# Designing a minibinder against NHP2-like protein 1

The surface of NHP2-like protein 1 that this binder covers is mostly helical, with leucines and a proline lying among acidic side chains. A strand, a loop lysine and the end of the chain border it. The binder, 70 residues long, meets this surface with its second and third helices.

Target sequence: MTEPEVNPKAYPLADAQLTKTLLDLVQQSANYKQLRKGANEATKTLNRGIAEFIVMAADAEPLEIILHLPLLCEDKNVPYVFVRSKQALGRACGVSRPVIACSVTIKEGSQLKPQIQSVQQAIERLLV

Starting binder sequence: GQAEVRELRRLLDDFARKGDAESRQAFIEYYLRVAPAAEDPDVARQLGDIVVAFLEAMRAHRREARRRSQ

Predicted starting complex, target first:
């Protein structure tokens, strides 16, 4: 039994444990109104400098439609990571459709700050 | 088309040699300008391959800079 093949362009890819942590935090970010859903919305948060980190789906088809996000993240020094499933990301975002990218945003005084910082550090270790 | 692929590859090669902010920014600005207009799937894929190589080069430069500062 082999895992489904993941597009090698989807780097870095979160492992199962980090994926669970990311999706839980995305869901909480939606509840705290610190989440923007969609590739266009994520782009806007990067250009505006309000993104804490970016989550993308490795099964976006074609993946090339979101490759500008890693590029912008590197330009803006924002952590970024892929999870395997756009369906799972959509559910974490609180919508009934797939989501191929989302942005967890900066909010002054956020109760999520420790969890966001922990995730940022975990993502940065993947990018070494 | 293929002209954009060749130009982006030249920009990648320039960044790989220089590793400076100007060559980095030139690559990024060019890709962002031409990628939305790439209607041919083969062109989009080729541009994407070049972006992946650029991102690998950026990370390599960042690792090297950290090693030198430690």
């Amino acid at each position: 039994m082999t895992e489904p093949e993941v597009n090698p362009k989807a780097y870095p890819l979160a492992d199962a444990q980090l994926t669970k942590t990311l999706l839980d935090l995305v869901q909480q970010s939606a509840n705290y109104k610190q989440l923007r859903k969609g590739a266009n919305e994520a782009t806007k948060t990067l250009n505006r400098g309000i993104a804490e980190f970016i989550v993308m789906a490795a099964d976006a088809e074609p993946l090339e439609i979101i490759l500008h996000l890693p590029l912008l993240c590197e330009d803006k020094n924002v952590p970024y990571v892929f999870v395997r499933s756009k369906q799972a990301l959509g559910r974490a975002c609180g919508v009934s459709r797939p989501v191929i990218a989302c942005s967890v945003t900066i909010k002054e005084g956020s109760q999520l700050k420790p969890q966001i910082q922990s995730v940022q550090q975990a993502i940065e270790r993947l990018l070494v | 088309g293929q002209a954009e692929v060749r130009e982006l590859r030249r920009l990648l090669d320039d960044f790989a040699r220089k590793g400076d902010a100007e060559s980095r920014q030139a690559f990024i600005e060019y890709y962002l300008r031409v990628a939305p207009a790439a209607e041919d799937p083969d062109v989009a894929r080729q541009l994407g391959d070049i972006v992946v190589a650029f991102l690998e080069a950026m990370r390599a430069h960042r690792r090297e800079a950290r090693r030198r500062s430690q």

All structures and binding effects here are predicted by computation rather than measured in a laboratory. Each step edits the template, meaning the best design so far, and is compared with it. Residues belong to the binder unless marked as the target's.

## Step 1: Y31S/L55H

Y31 on helix 2 rests against target H68 and L71, and L55 on helix 3 against target P70, L71 and E74. What verdict describes the predicted effect of Y31S/L55H on binding?

Decline, and a large one. The variant cannot be placed reliably on the target, probably because polar side chains replace two that covered a nonpolar patch.

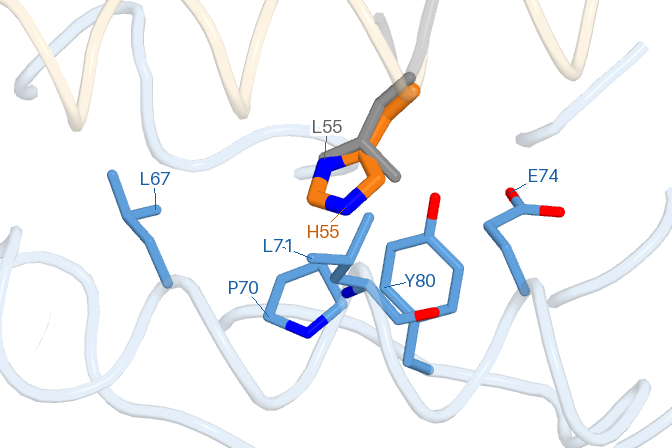
L55H laid onto the template's pose near target P70, L71 and E74, with the old side chain gray, the new one orange and target residues blue. These views use one predicted model apiece and draw its polar contacts as dashes; the description keeps to bonds found in a majority of the models.

## Step 2: Q25R/A44I

Q25 on helix 2 only grazes target D75, as A44 on helix 3 does target E64. Does Q25R/A44I compromise recognition of the target?

No, predicted recognition improves, and this becomes the template. R25 finds no lasting partner, while I44 lies against target E64. Isoleucine may cover the glutamate's carbon stem, though neither edit is tested alone.

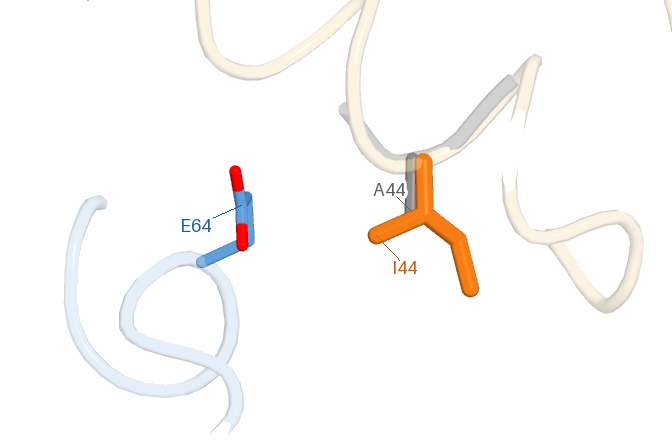
A44I beside target E64.

## Step 3: F27V/R63Y

F27 on helix 2 contacts target L71, and R63, late in helix 3, brushes target V128. Does F27V/R63Y compromise binding relative to the template?

Yes, modelled binding weakens. Y63 settles against target V128, but V27 loses touch with the target and R24's salt bridge disappears. Valine is probably too short to replace the ring.

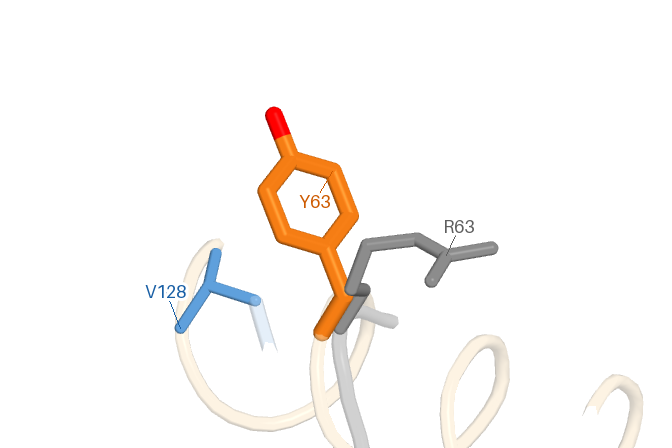
R63Y beside target V128.

## Step 4: R24G

R24 on helix 2 forms a salt bridge with target D75. What effect is R24G expected to have on binding?

None, or nearly so, and the template stays. Glycine gives up the bridge, which suggests that this pairing adds little, as is common when water competes for charged groups.

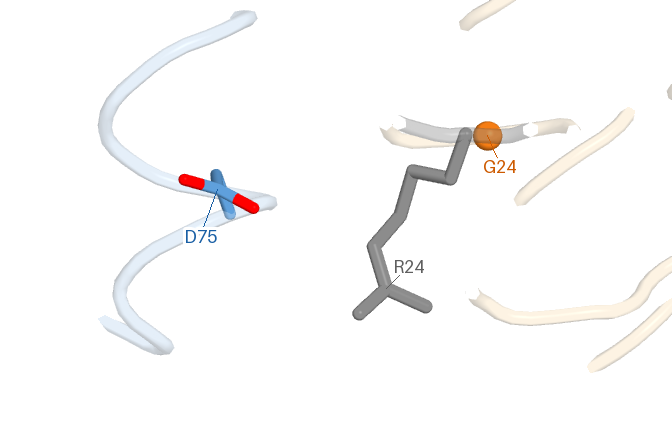
R24G near target D75.

## Step 5: G48N/D49P

On helix 3, G48 lies just within reach of target K9, E64 and L67, while D49 pairs with that lysine's charge. Does G48N/D49P compromise recognition?

Yes, predicted recognition suffers badly. N48 meets target E64, but the salt bridge is gone, the binder shifts and helix 2 loses contacts. Proline may distort helix 3, and asparagine may crowd the space glycine leaves.

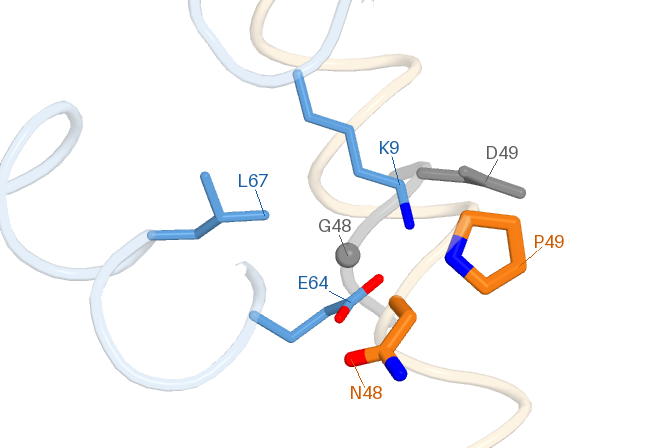
G48N/D49P with target K9, E64 and L67.

## Step 6: G48D/R62K

G48 skims target K9, E64 and L67, and farther along helix 3, R62 makes a salt bridge with target E74. Is G48D/R62K expected to bind less well than the template?

Yes, far less well. K62 keeps the bridge and reaches target V128, while D48 presses against target E64 and L67. Repulsion between D48 and target E64 is a plausible cause.

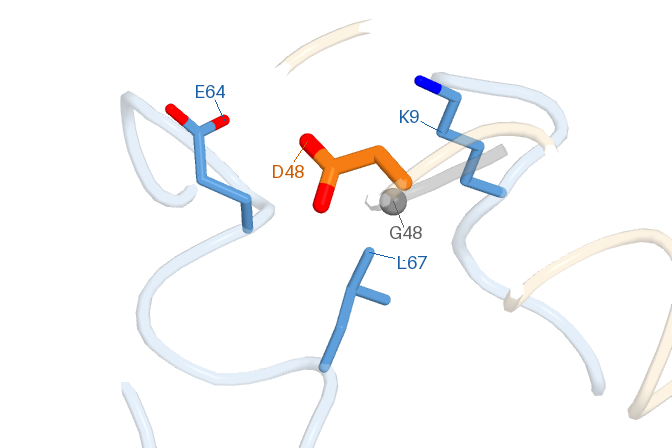
G48D with target K9, E64 and L67.

## Step 7: Y31F/V52R

Y31 covers target H68 and L71, and V52 on helix 3 leans on target K9. Which word sums up the modelled consequence of Y31F/V52R?

Decline, a steep one. F31 keeps both contacts and R52 touches target P8 and K9, but L55 parts from target P70 and E74. A bulky positive group beside a lysine may be unwelcome, though the missing tyrosine hydroxyl could also matter.

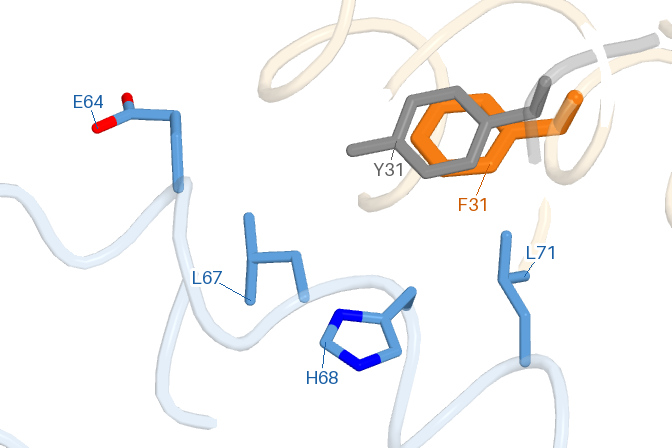
Y31F with target E64, L67, H68 and L71.

## Step 8: F54M

F54 on helix 3 sits against target L71. Does F54M compromise recognition of the target?

No, recognition is predicted to improve, and M54 enters the template. It still touches target L71, and R24 now also rests against target D75. Flexible methionine may fit more easily among its present neighbours, but the contacts offer little explanation.

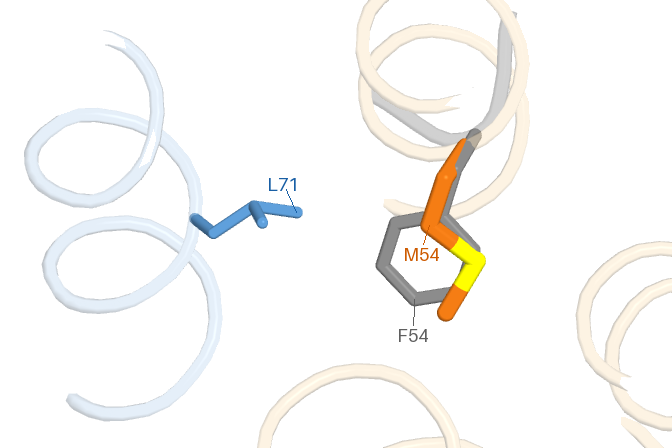
F54M beside target L71.

## Step 9: R45Y/M58Q

On helix 3, R45 makes glancing contact with target K9 and E64, and M58 lies across target E74 and D75. Does R45Y/M58Q compromise binding relative to the template?

Yes, computed binding falls sharply. Y45 gains contact with target E64, while Q58 retains only target E74. Polar glutamine may cover the acids' carbon stems less well than methionine, although the tyrosine could share the blame.

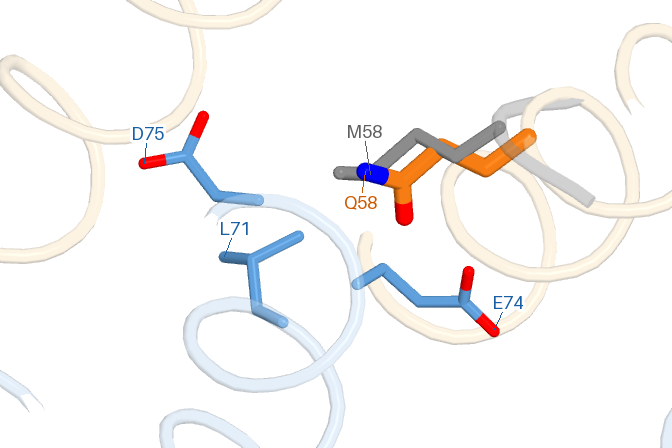
M58Q with target L71, E74 and D75.

## Step 10: I44E/L55F

I44 touches target E64, and L55 nestles among target P70, L71 and E74. What is predicted for binding with I44E/L55F?

Decline, by a wide margin. E44 holds no contact, F55 keeps only target P70 and L71, and R59 loses its hydrogen bond to target Y80. The new acid is probably repelled by target E64, and the ring may be too bulky.

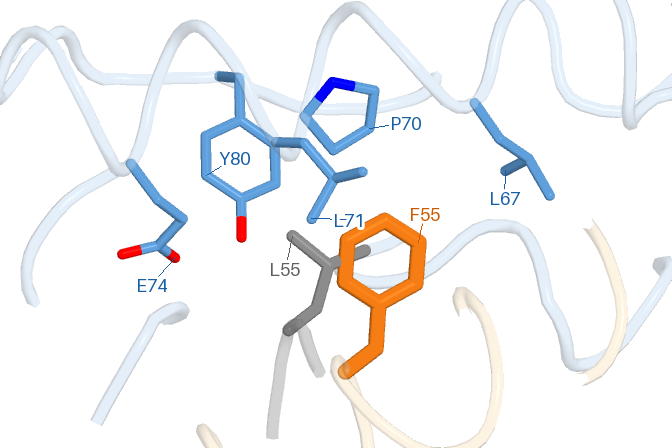
L55F with target P70, L71, E74 and Y80.

## Step 11: Q2E/V51M

Q2 on helix 1 has no regular target partner, whereas V51 on helix 3 touches target L71. Does Q2E/V51M compromise recognition?

Yes, modelled recognition is poorer. E2 stays unengaged, and M51 spans target L67 and L71, but Y31 and M54 both lose target L71. The longer side chain may displace its neighbours.

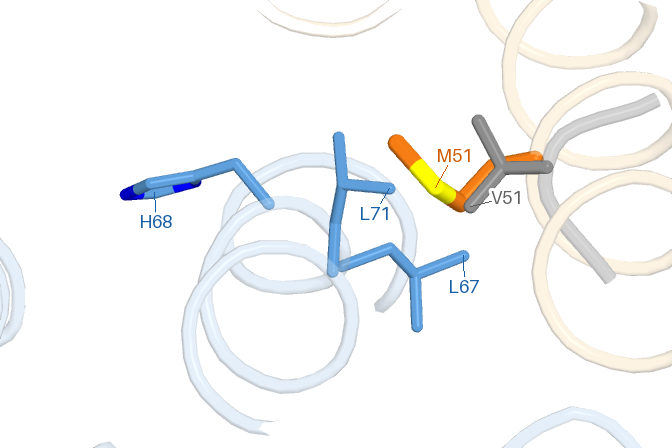
V51M with target L67, H68 and L71.

## Step 12: L55I/R62K

L55 contacts target P70, L71 and E74, and R62 pairs with that same glutamate. Does L55I/R62K compromise binding relative to the template?

No, it is a predicted improvement, and both edits carry forward. I55 keeps target P70 and L71. K62 preserves the salt bridge and adds hydrogen bonds to target N77 and the backbone of target E74. These bonds may explain the gain, but isoleucine's shape could contribute too.

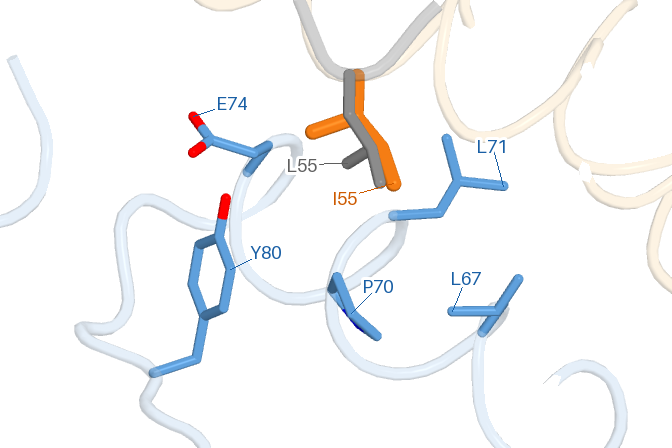
L55I with target P70, L71 and E74.

## Step 13: A65R

A65, near the end of helix 3, makes no sustained contact with the target. What verdict gives the expected effect of A65R on binding?

None, essentially, so A65 stays. Arginine also finds no partner, which probably explains why its charge matters so little.

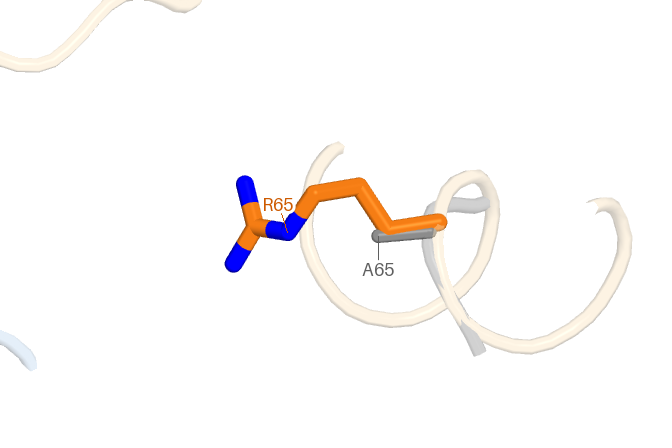
A65R, with no target residue near enough to draw.

## Step 14: E29D

E29 on helix 2 has no stable hold on the target. Does E29D compromise recognition?

No, predicted recognition is about the same, and the template keeps E29. Aspartate retains the charge and likewise stays free of the target, so the interface presumably changes little.

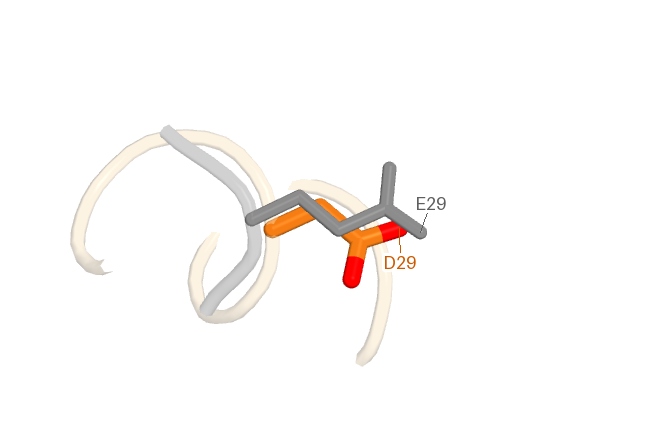
E29D, with no target residue in drawing range.

## Step 15: M58S/K62N

M58 covers target E74 and D75, while K62 bonds with target E74 and N77. Does M58S/K62N compromise binding relative to the template?

Yes, the predicted loss is large. S58 scarcely reaches the target. N62 still hydrogen-bonds to target E74 but loses the salt bridge and target N77. Removing both nonpolar cover and positive charge from this acidic patch is the likely cause.

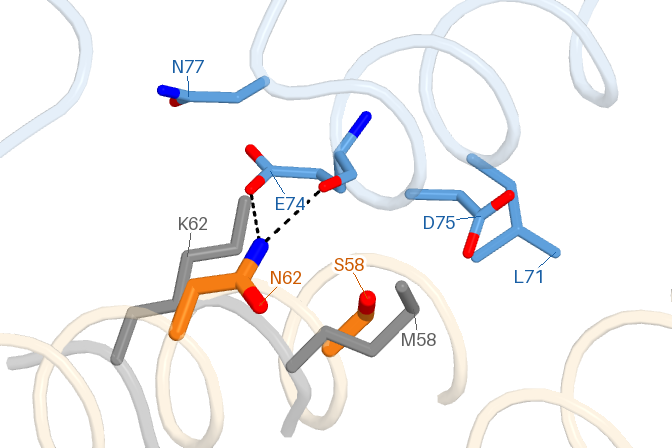
M58S/K62N with target L71, E74, D75 and N77.

## Step 16: I44L

I44 rests against target E64. What is the modelled effect of I44L on binding?

None to speak of, and I44 remains. Leucine touches target P62 as well as target E64, so either branched nonpolar side chain seems adequate.

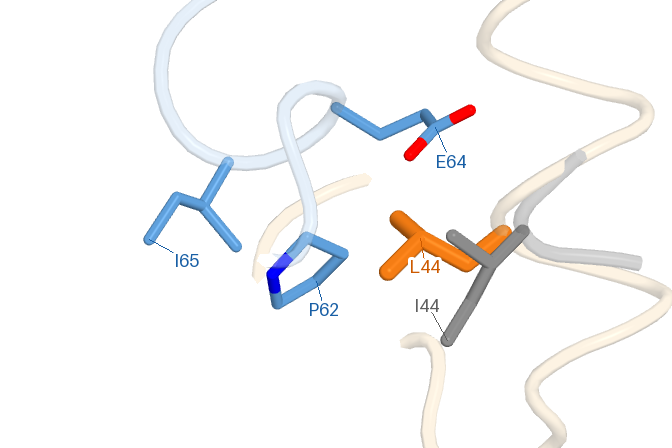
I44L with target P62, E64 and I65.

## Step 17: M54W

In the current template, M54 only brushes target L71. Does M54W compromise recognition of the target?

No, computed recognition is essentially unaffected, and M54 stays. W54 makes fuller contact with target L71 and I55 reaches target E74, but M58 leaves target E74 and D75. The gains and losses may cancel.

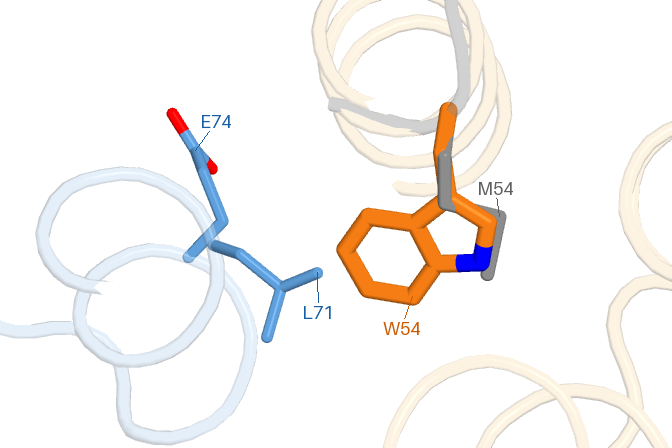
M54W with target L71 and E74.

## Step 18: M54F

M54, lightly touching target L71, goes back to the starting phenylalanine. Does M54F compromise binding relative to the template?

No, predicted binding roughly matches, and the template stands. F54 rests on target L71 while F27 loses that contact. Methionine's advantage in step 8 may therefore depend on its surroundings, which now include I55 and K62.

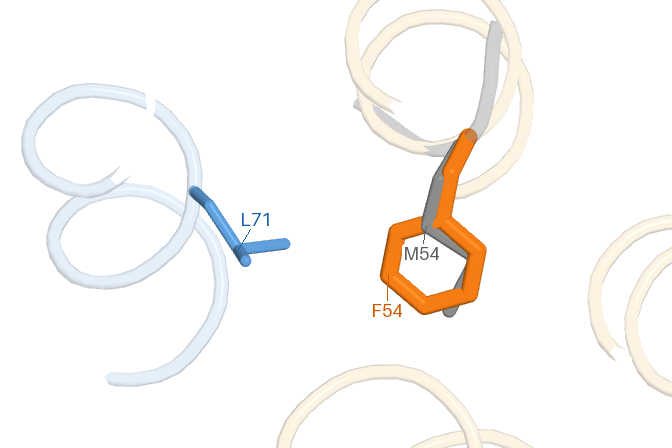
M54F beside target L71.

## What this target wants from a binder

The best design carries Q25R/A44I/F54M/L55I/R62K. It is predicted to bind far better than the start, with a confidently modelled interface.

Its sequence: GQAEVRELRRLLDDFARKGDAESRRAFIEYYLRVAPAAEDPDVIRQLGDIVVAMIEAMRAHKREARRRSQ

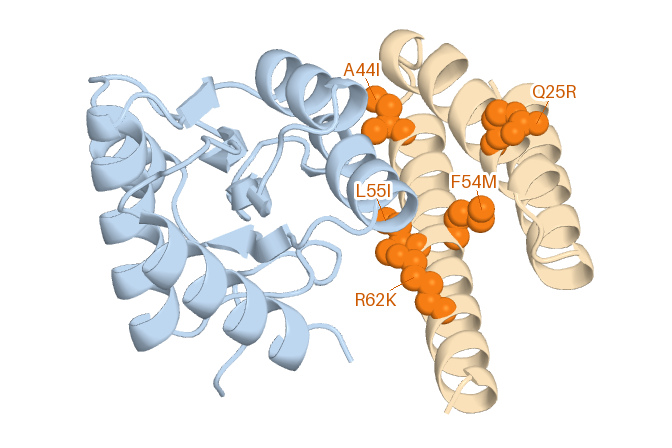
The final complex, with the target pale blue, the binder pale orange and side chains that differ from the start as orange spheres.

The predictions favor a nonpolar cluster around target L71, built from F27, I28, Y31, V51 and I55. Compact aliphatic side chains appear to suit binder positions 51 and 55, while position 54 accepts methionine, phenylalanine or tryptophan in the final setting.

At one edge, they favor isoleucine or leucine at position 44 against target E64, glycine at 48, and D49 and V52 beside target K9. At the other, they favor M58 across target E74 and D75, with positive K62 bonding to target E74 and N77. R59 and R63 hold the end of the target's chain. The edits tried at binder positions 24, 29 and 65 make little difference.

The predictions disfavor acids near target E64, proline within helix 3, arginine at position 52, small or polar replacements in the nonpolar cluster, extra bulk at 51 or 55, and polar side chains at 58. Each of these warnings comes from paired edits, so the blame on any single residue remains an inference.